Mutations in a nanobody against a Bacteroides uniformis DUF2958 protein

The surface in question, on a DUF2958 domain-containing protein from Bacteroides uniformis, is built largely from loops, with contributions from strands and helices. It mixes leucine, valine and methionine side chains with acidic ones. The binder is a nanobody, and both chains are numbered sequentially, without an antibody numbering scheme.

Target sequence: MCRLMTTQLAEALEGYPLYSQDGKGKEAVCRAVFALGPVRWFILEGNREDDDVILFGIVVGLMEDEYGYISLNELSDVELDLSAQGIGKLQVRQQ

Starting nanobody: EVQLVESGGGLVQPGGSLRLSCAASGYSIRLFINGWYRQAPGKGREFVAAILTPRVTSYADSVKGRFTISRDNSKNTVYLQMNSLRAEDTAVYYCAARGILNLSIKYWGQGTQVTVSS

Modelled complex:
Amino acid sequence: MCRLMTTQLAEALEGYPLYSQDGKGKEAVCRAVFALGPVRWFILEGNREDDDVILFGIVVGLMEDEYGYISLNELSDVELDLSAQGIGKLQVRQQ
Amino acid sequence: EVQLVESGGGLVQPGGSLRLSCAASGYSIRLFINGWYRQAPGKGREFVAAILTPRVTSYADSVKGRFTISRDNSKNTVYLQMNSLRAEDTAVYYCAARGILNLSIKYWGQGTQVTVSS
């Protein structure tokens, strides 16, 4: 399991498999929030699929807001290297 | 002085491919969210794609599976690979950049024309 797969995330996704909030638009319930620098992932749904978790949510801060599917393993491996700016290397964190 | 210069536009047949480049100067693209927008005649500017890191990207629904945004930090250049082009992709394509450390910093290129016509 990757570092972002916590008991809290597993509990937050319980009852919210992929497609369970289709058609709700603004009424969809956010189950978890991830962040990297200015970017936020507002997670609505997720399924365990093999050794990964496939999430669905809204990505905010990448020019425009967009719905998308996110691999939790890929998200956990993302690194934003700001070492030259004296900040260091940032990883995605649950908020 | 900051400049973003797009290139690679042109006339292409439906089903064809083009690769757009956005050469940046005056800043490091690593410190920015880089993206592409497009504007067809008589329409508003519409989002196409954005990239924060090679693994953190987003695409408009109309281009998913056909377009790929990428970057080359050593050349300070952002790319948009456009495959399976359609008539509705005809537009002026603009690159854009938004500061990671200061989101109020925004830069735009001059645009490059892409025309998809048989």

The structures and binding effects described here may be plausible, but all are computed and none is measured. Each mutant is compared with the parent sequence, the best design up to that point. The first parent is the starting nanobody, which the calculation cannot place reliably on the target. All mutations are in the binder.

1. The first mutant combines I33V in CDR1 with L52R in CDR2, and it is disfavored by the calculation. One mutation shortens a nonpolar side chain and the other introduces a positive charge. Neither parent nor mutant has a dependable position on the target, so contacts cannot explain the result. The parent sequence stays.

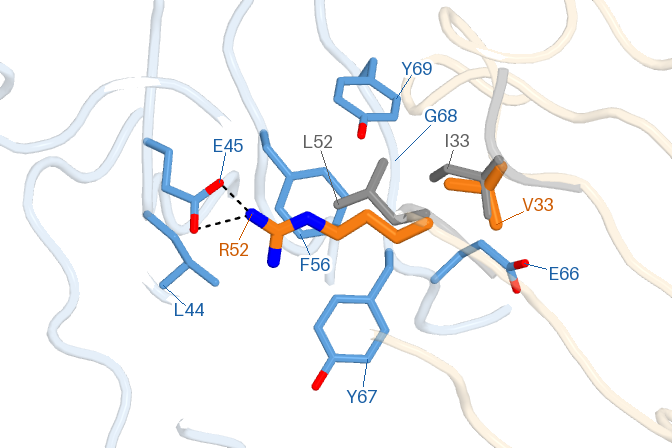
L52R and I33V near target F56, E66 and Y67, with the old binder laid onto the new pose; old side chains are gray, new ones orange and target residues blue. These views use one predicted model apiece and draw its polar contacts as dashes; the text counts only contacts that most of the models share.

2. With L52I and R55A in CDR2 and I100L and L101Q in CDR3, predicted binding is reduced. The mutant swaps leucine and isoleucine, removes a charge and makes position 101 polar. Its placement is again too uncertain to suggest a cause, and it is dropped.

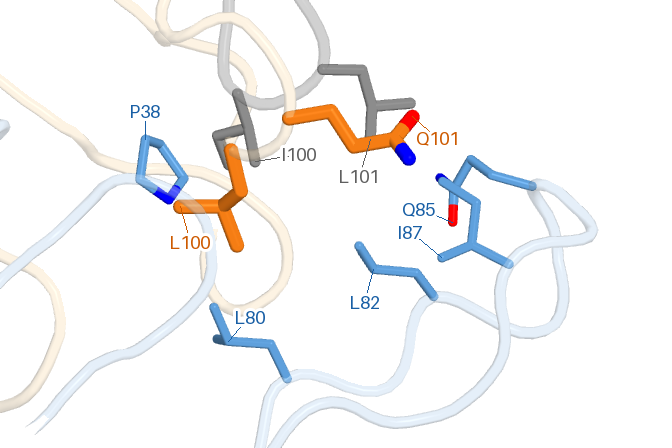
L101Q and I100L, shown with target P38, L80, L82, Q85 and I87.

3. R30S in CDR1 is paired with L101F in CDR3, and the modelled interface improves. The nanobody now has a well-defined position. Binder S30 hydrogen-bonds to target Q85, while binder F101 lies against target L82 and I87. A small hydroxyl suits the glutamine amide and an aromatic ring suits the two aliphatic side chains, so either mutation could be responsible. This mutant becomes the parent sequence.

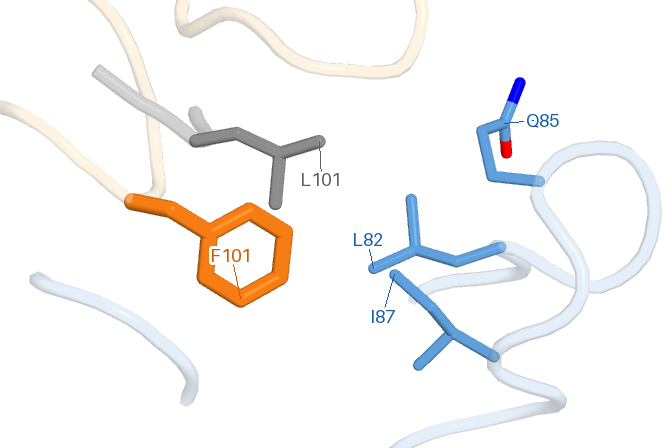
L101F, shown with target L82, Q85 and I87.

4. The CDR1 mutations S30I and I33G sharply reduce predicted binding, and the mutant has no reliable placement. Isoleucine cannot make the side-chain hydrogen bond that binder S30 forms with target Q85. Glycine removes the side chain with which binder I33 rests against target M63. Both losses may matter, and neither mutation is kept.

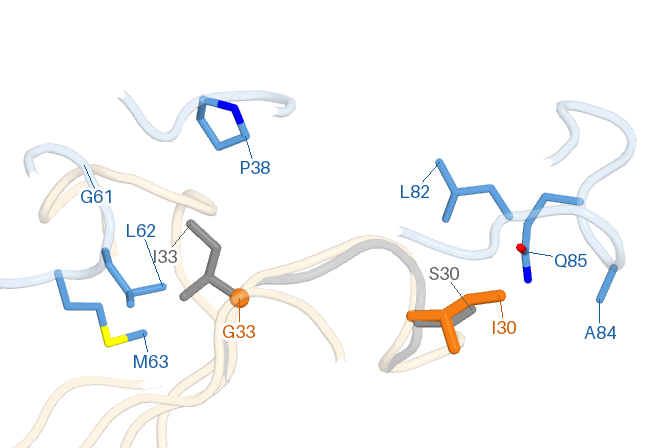
I33G and S30I laid onto the parent's pose, with target L62, M63 and Q85.

5. A mutant carrying A50I and Y59E, both in CDR2, is strongly disfavored by the calculation and cannot be positioned with confidence. In the parent, binder A50 fits against target L62 and M63, where a branched side chain may lack room. Binder Y59 grazes target E66, which could repel a glutamate. The parent is retained.

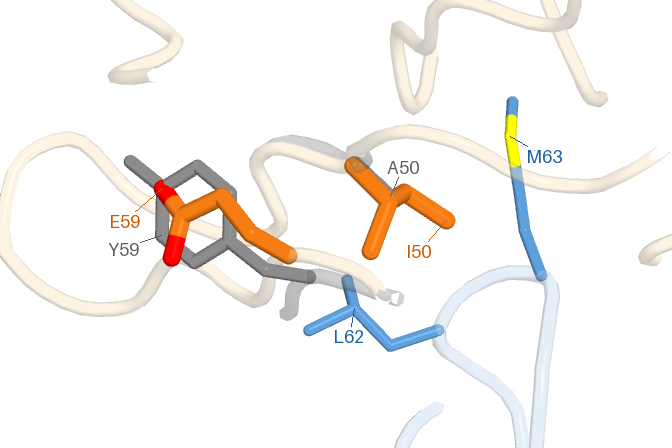
A50I and Y59E laid onto the parent's pose, with target L62 and M63.

6. When R98Y and L103V are made in CDR3, the modelled interface improves greatly. Binder R98 only brushes target M63, whereas Y98 sits firmly against it, and an aromatic ring is a good partner for methionine's polarizable sulfur. Binder V103 keeps the contact that leucine makes with target P38. The contacts point toward the tyrosine, although the valine may contribute. Both pass into the new parent sequence.

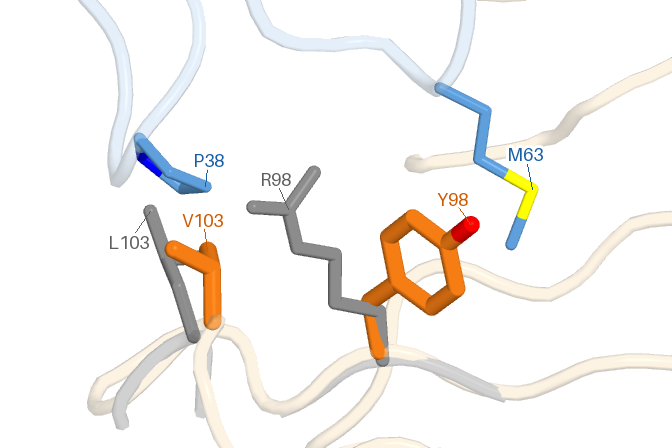
R98Y and L103V, shown with target P38 and M63.

7. L31S and N34A, in CDR1, leave predicted binding essentially unchanged. Binder position 31 trades leucine's close contact with target Q85 for a hydrogen bond to the same residue, and position 34 remains at the fringe of target M63. Binder I33 loses its contact with target L62, which may offset any gain. The parent sequence stands.

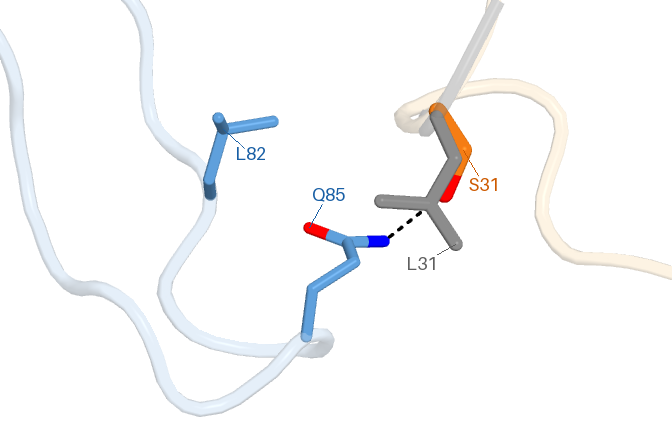
L31S, shown with target L82 and Q85.

8. With V56E and S58N in CDR2, the modelled interface deteriorates severely, and no dependable arrangement remains. Binder V56 normally nestles against target W41 and V78, a nonpolar setting in which a carboxylate would probably be costly. Binder S58 touches target L62 and hydrogen-bonds to target E66, a geometry that the larger asparagine may not reproduce. The pair is discarded.

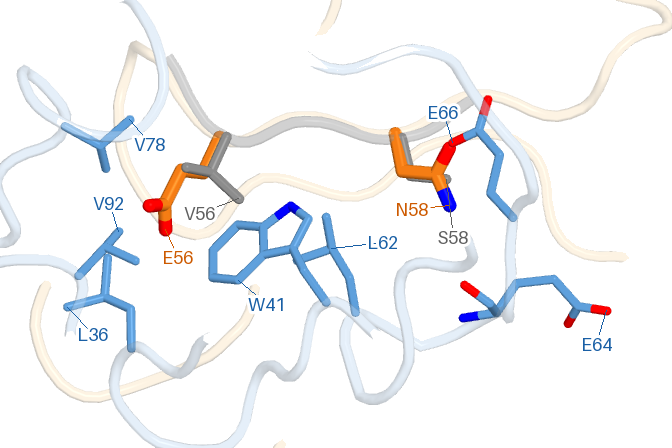
V56E and S58N laid onto the parent's pose, with target W41, L62, E66 and V78.

9. This mutant carries L31N and G35F in CDR1 with A50N and Y59F in CDR2. Predicted binding is greatly reduced, and its placement becomes uncertain. In the parent, binder G35 lies at the edge of target M63, and binder A50 meets both L62 and M63. A ring and a polar amide could crowd this spot. The changes to binder L31, against target Q85, and Y59, near target E66, cannot be judged separately. None is carried forward.

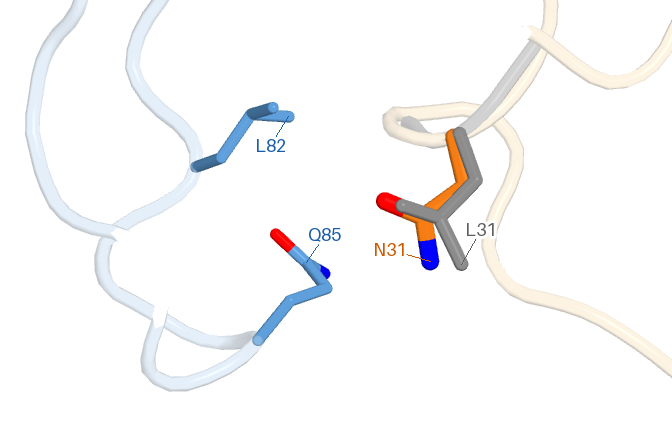
L31N laid onto the parent's pose, with target L82 and Q85.

10. Y59W together with the reversion Y98R is heavily disfavored by the calculation. Binder W59 is as marginal to target E66 as the tyrosine it replaces, and R98 still lies against target M63. Target L62 gains binder V56 as a neighbor but loses A50 and S58. These shifts hardly explain so large a penalty, though it fits the idea that M63 prefers a ring to a charged chain. The parent is unchanged.

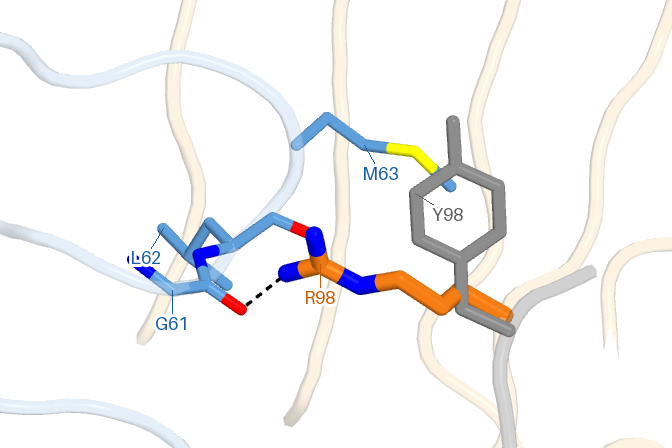
Y98R, shown with target G61, L62 and M63.

11. L31S is combined with T57I and Y59S in CDR2 and G99S in CDR3, and predicted binding is improved. Binder S31 stays against target Q85, this time without a hydrogen bond. Binder I57 and S59 only skim target L62 and E66 respectively, like their predecessors, and position 99 has no lasting target contact in either form. The contacts do not account for the gain. All four mutations enter the parent sequence.

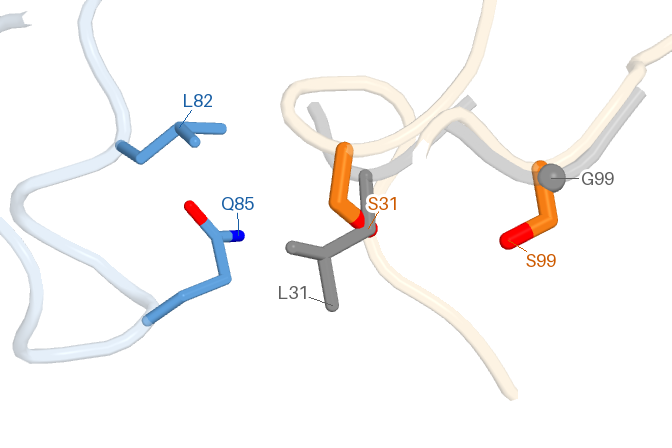
L31S and G99S, shown with target L82 and Q85.

12. On making the reversions S31L and I57T, the modelled interface deteriorates. Both positions keep their target partners, Q85 and L62, but binder S30 loses its hydrogen bond to Q85. A bulkier neighbor at 31 might disturb that bond. At least one of S31 and I57 therefore appears useful in this background, and the parent keeps both.

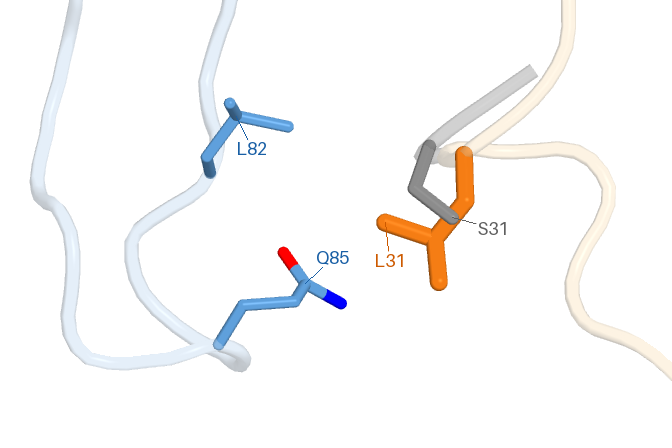
S31L, shown with target L82 and Q85.

13. The combination of S28P, I33Y, L52K and Y98W spans all three CDRs and is strongly disfavored, with no trustworthy placement. Lysine puts a charge where binder L52 lies among target L36, V39 and L80. Larger rings replace binder I33, against target L62 and M63, and Y98, against M63. Proline constrains the backbone where binder S28 grazes target Q85. Any of these could contribute, and the mutant is set aside.

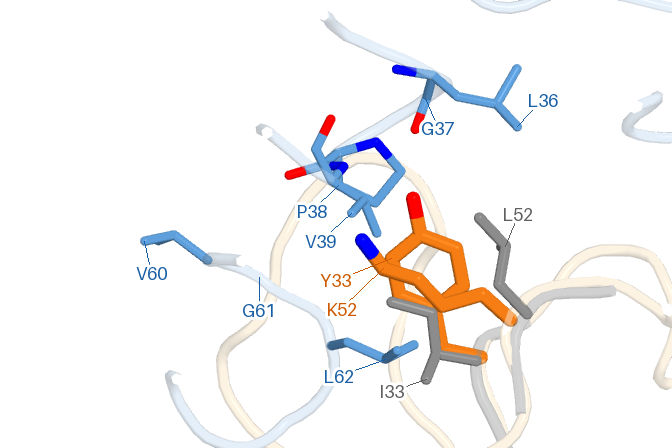
I33Y and L52K laid onto the parent's pose, with target L36, P38, V39 and L62.

14. For I57L with Y98K, predicted binding is reduced. Binder position 57 remains peripheral to target L62. Binder K98 hydrogen-bonds to the L62 backbone but gives up tyrosine's contact with target M63. Binder Y37 now meets M63 and V56 meets L62, while A50 and S58 lose their hold on L62. As with arginine, a flexible cation seems a poor substitute for the ring, although neither is tested alone. The parent remains.

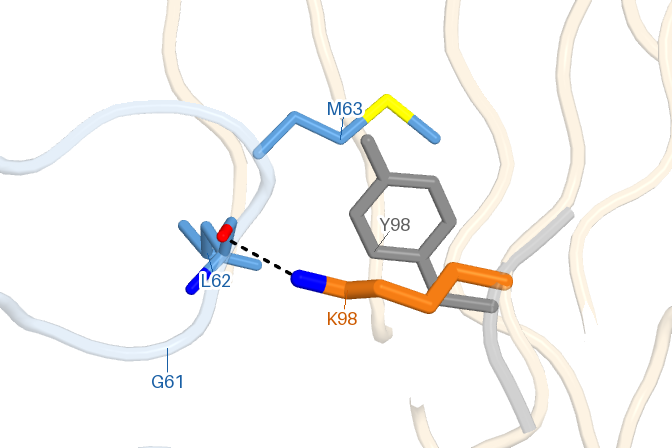
Y98K, shown with target G61, L62 and M63.

15. S31Y and S58Q make the modelled interface deteriorate markedly. Binder Y31 still touches target Q85. Binder Q58 keeps serine's contact with target L62 and its hydrogen bond to E66, and it also lies against E64 and bonds to the backbone of M63 and E64. Binder Y37 gains target M63 and V56 gains L62, but A50 loses L62, and L52 loses target L36 and V39. The added hydrogen bonds may thus come at the expense of nonpolar fit. Neither mutation is adopted.

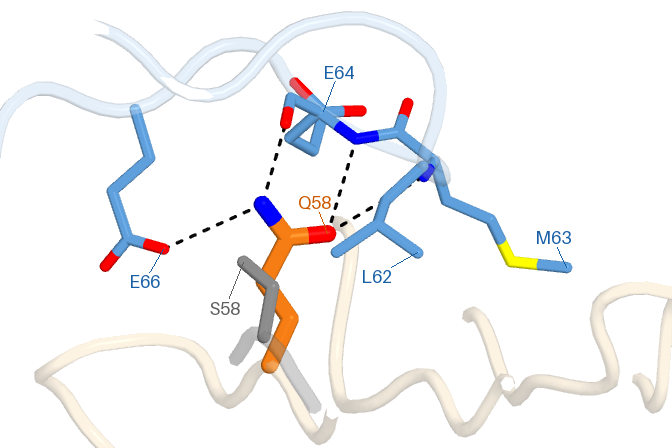
S58Q, shown with target L62, M63, E64 and E66.

16. A mutant with S31L, I33T and N34L in CDR1 and L52F in CDR2 is disfavored by the calculation. Binder F52 adds target P38 and L62 to leucine's partners, and V56 also reaches L62. Binder T33, however, keeps only M63, and F101 parts from target L82 and I87. Positions 31 and 34 keep their contacts. Broader coverage at 52 apparently fails to repay the losses elsewhere, and the parent is retained.

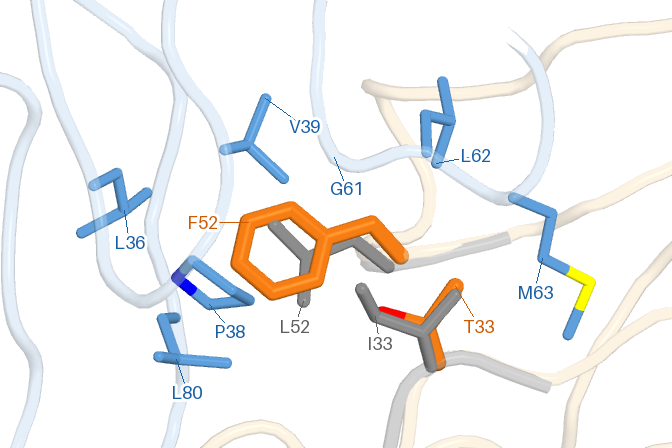
L52F and I33T, shown with target L36, P38, V39, L62, M63 and L80.

The best design is mutant 11, which carries R30S, L31S, T57I, Y59S, R98Y, G99S, L101F and L103V. Its predicted binding is greatly improved over the start, and its interface is modelled with confidence.

Final nanobody: EVQLVESGGGLVQPGGSLRLSCAASGYSISSFINGWYRQAPGKGREFVAAILTPRVISSADSVKGRFTISRDNSKNTVYLQMNSLRAEDTAVYYCAAYSIFNVSIKYWGQGTQVTVSS

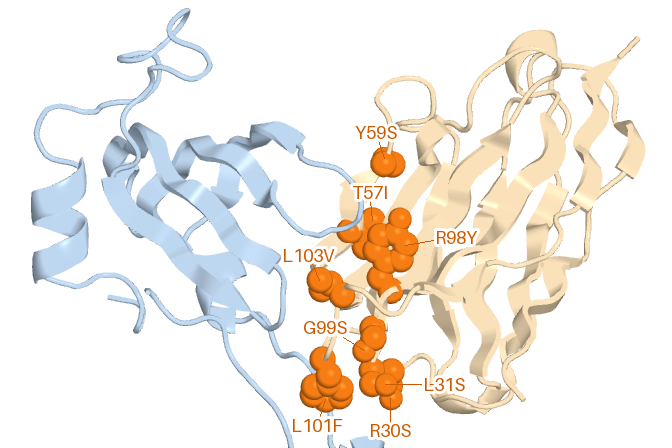
The whole final complex, with the target pale blue, the binder pale orange and side chains that differ from the start as orange spheres.

The predictions favor close nonpolar coverage of this target, though the preferences are inferred from mutations made in groups. Target L62 and M63 take binder I33 and the small A50, with the rings of Y98 and framework F47 against M63. Binder L52 covers target L36, V39 and L80, and V56 covers W41 and V78. In CDR3, I100 and V103 meet target P38, and the aromatic F101 meets L82 and I87.

Around this core, the favored design has small serines at binder positions 30 and 31 beside target Q85, and at 58 for a hydrogen bond to target E66. Binder Y37 hydrogen-bonds to target E64, while binder R55 and K64 form salt bridges with target D77 and E66. Binder D61 also lies near E66, a possible repulsion left untested.

The predictions argue against charges at binder positions 52, 56 and 98, larger side chains at 50 and 58, and shortening I33. They also disfavor mutants that gain contacts locally while loosening the nonpolar fit elsewhere.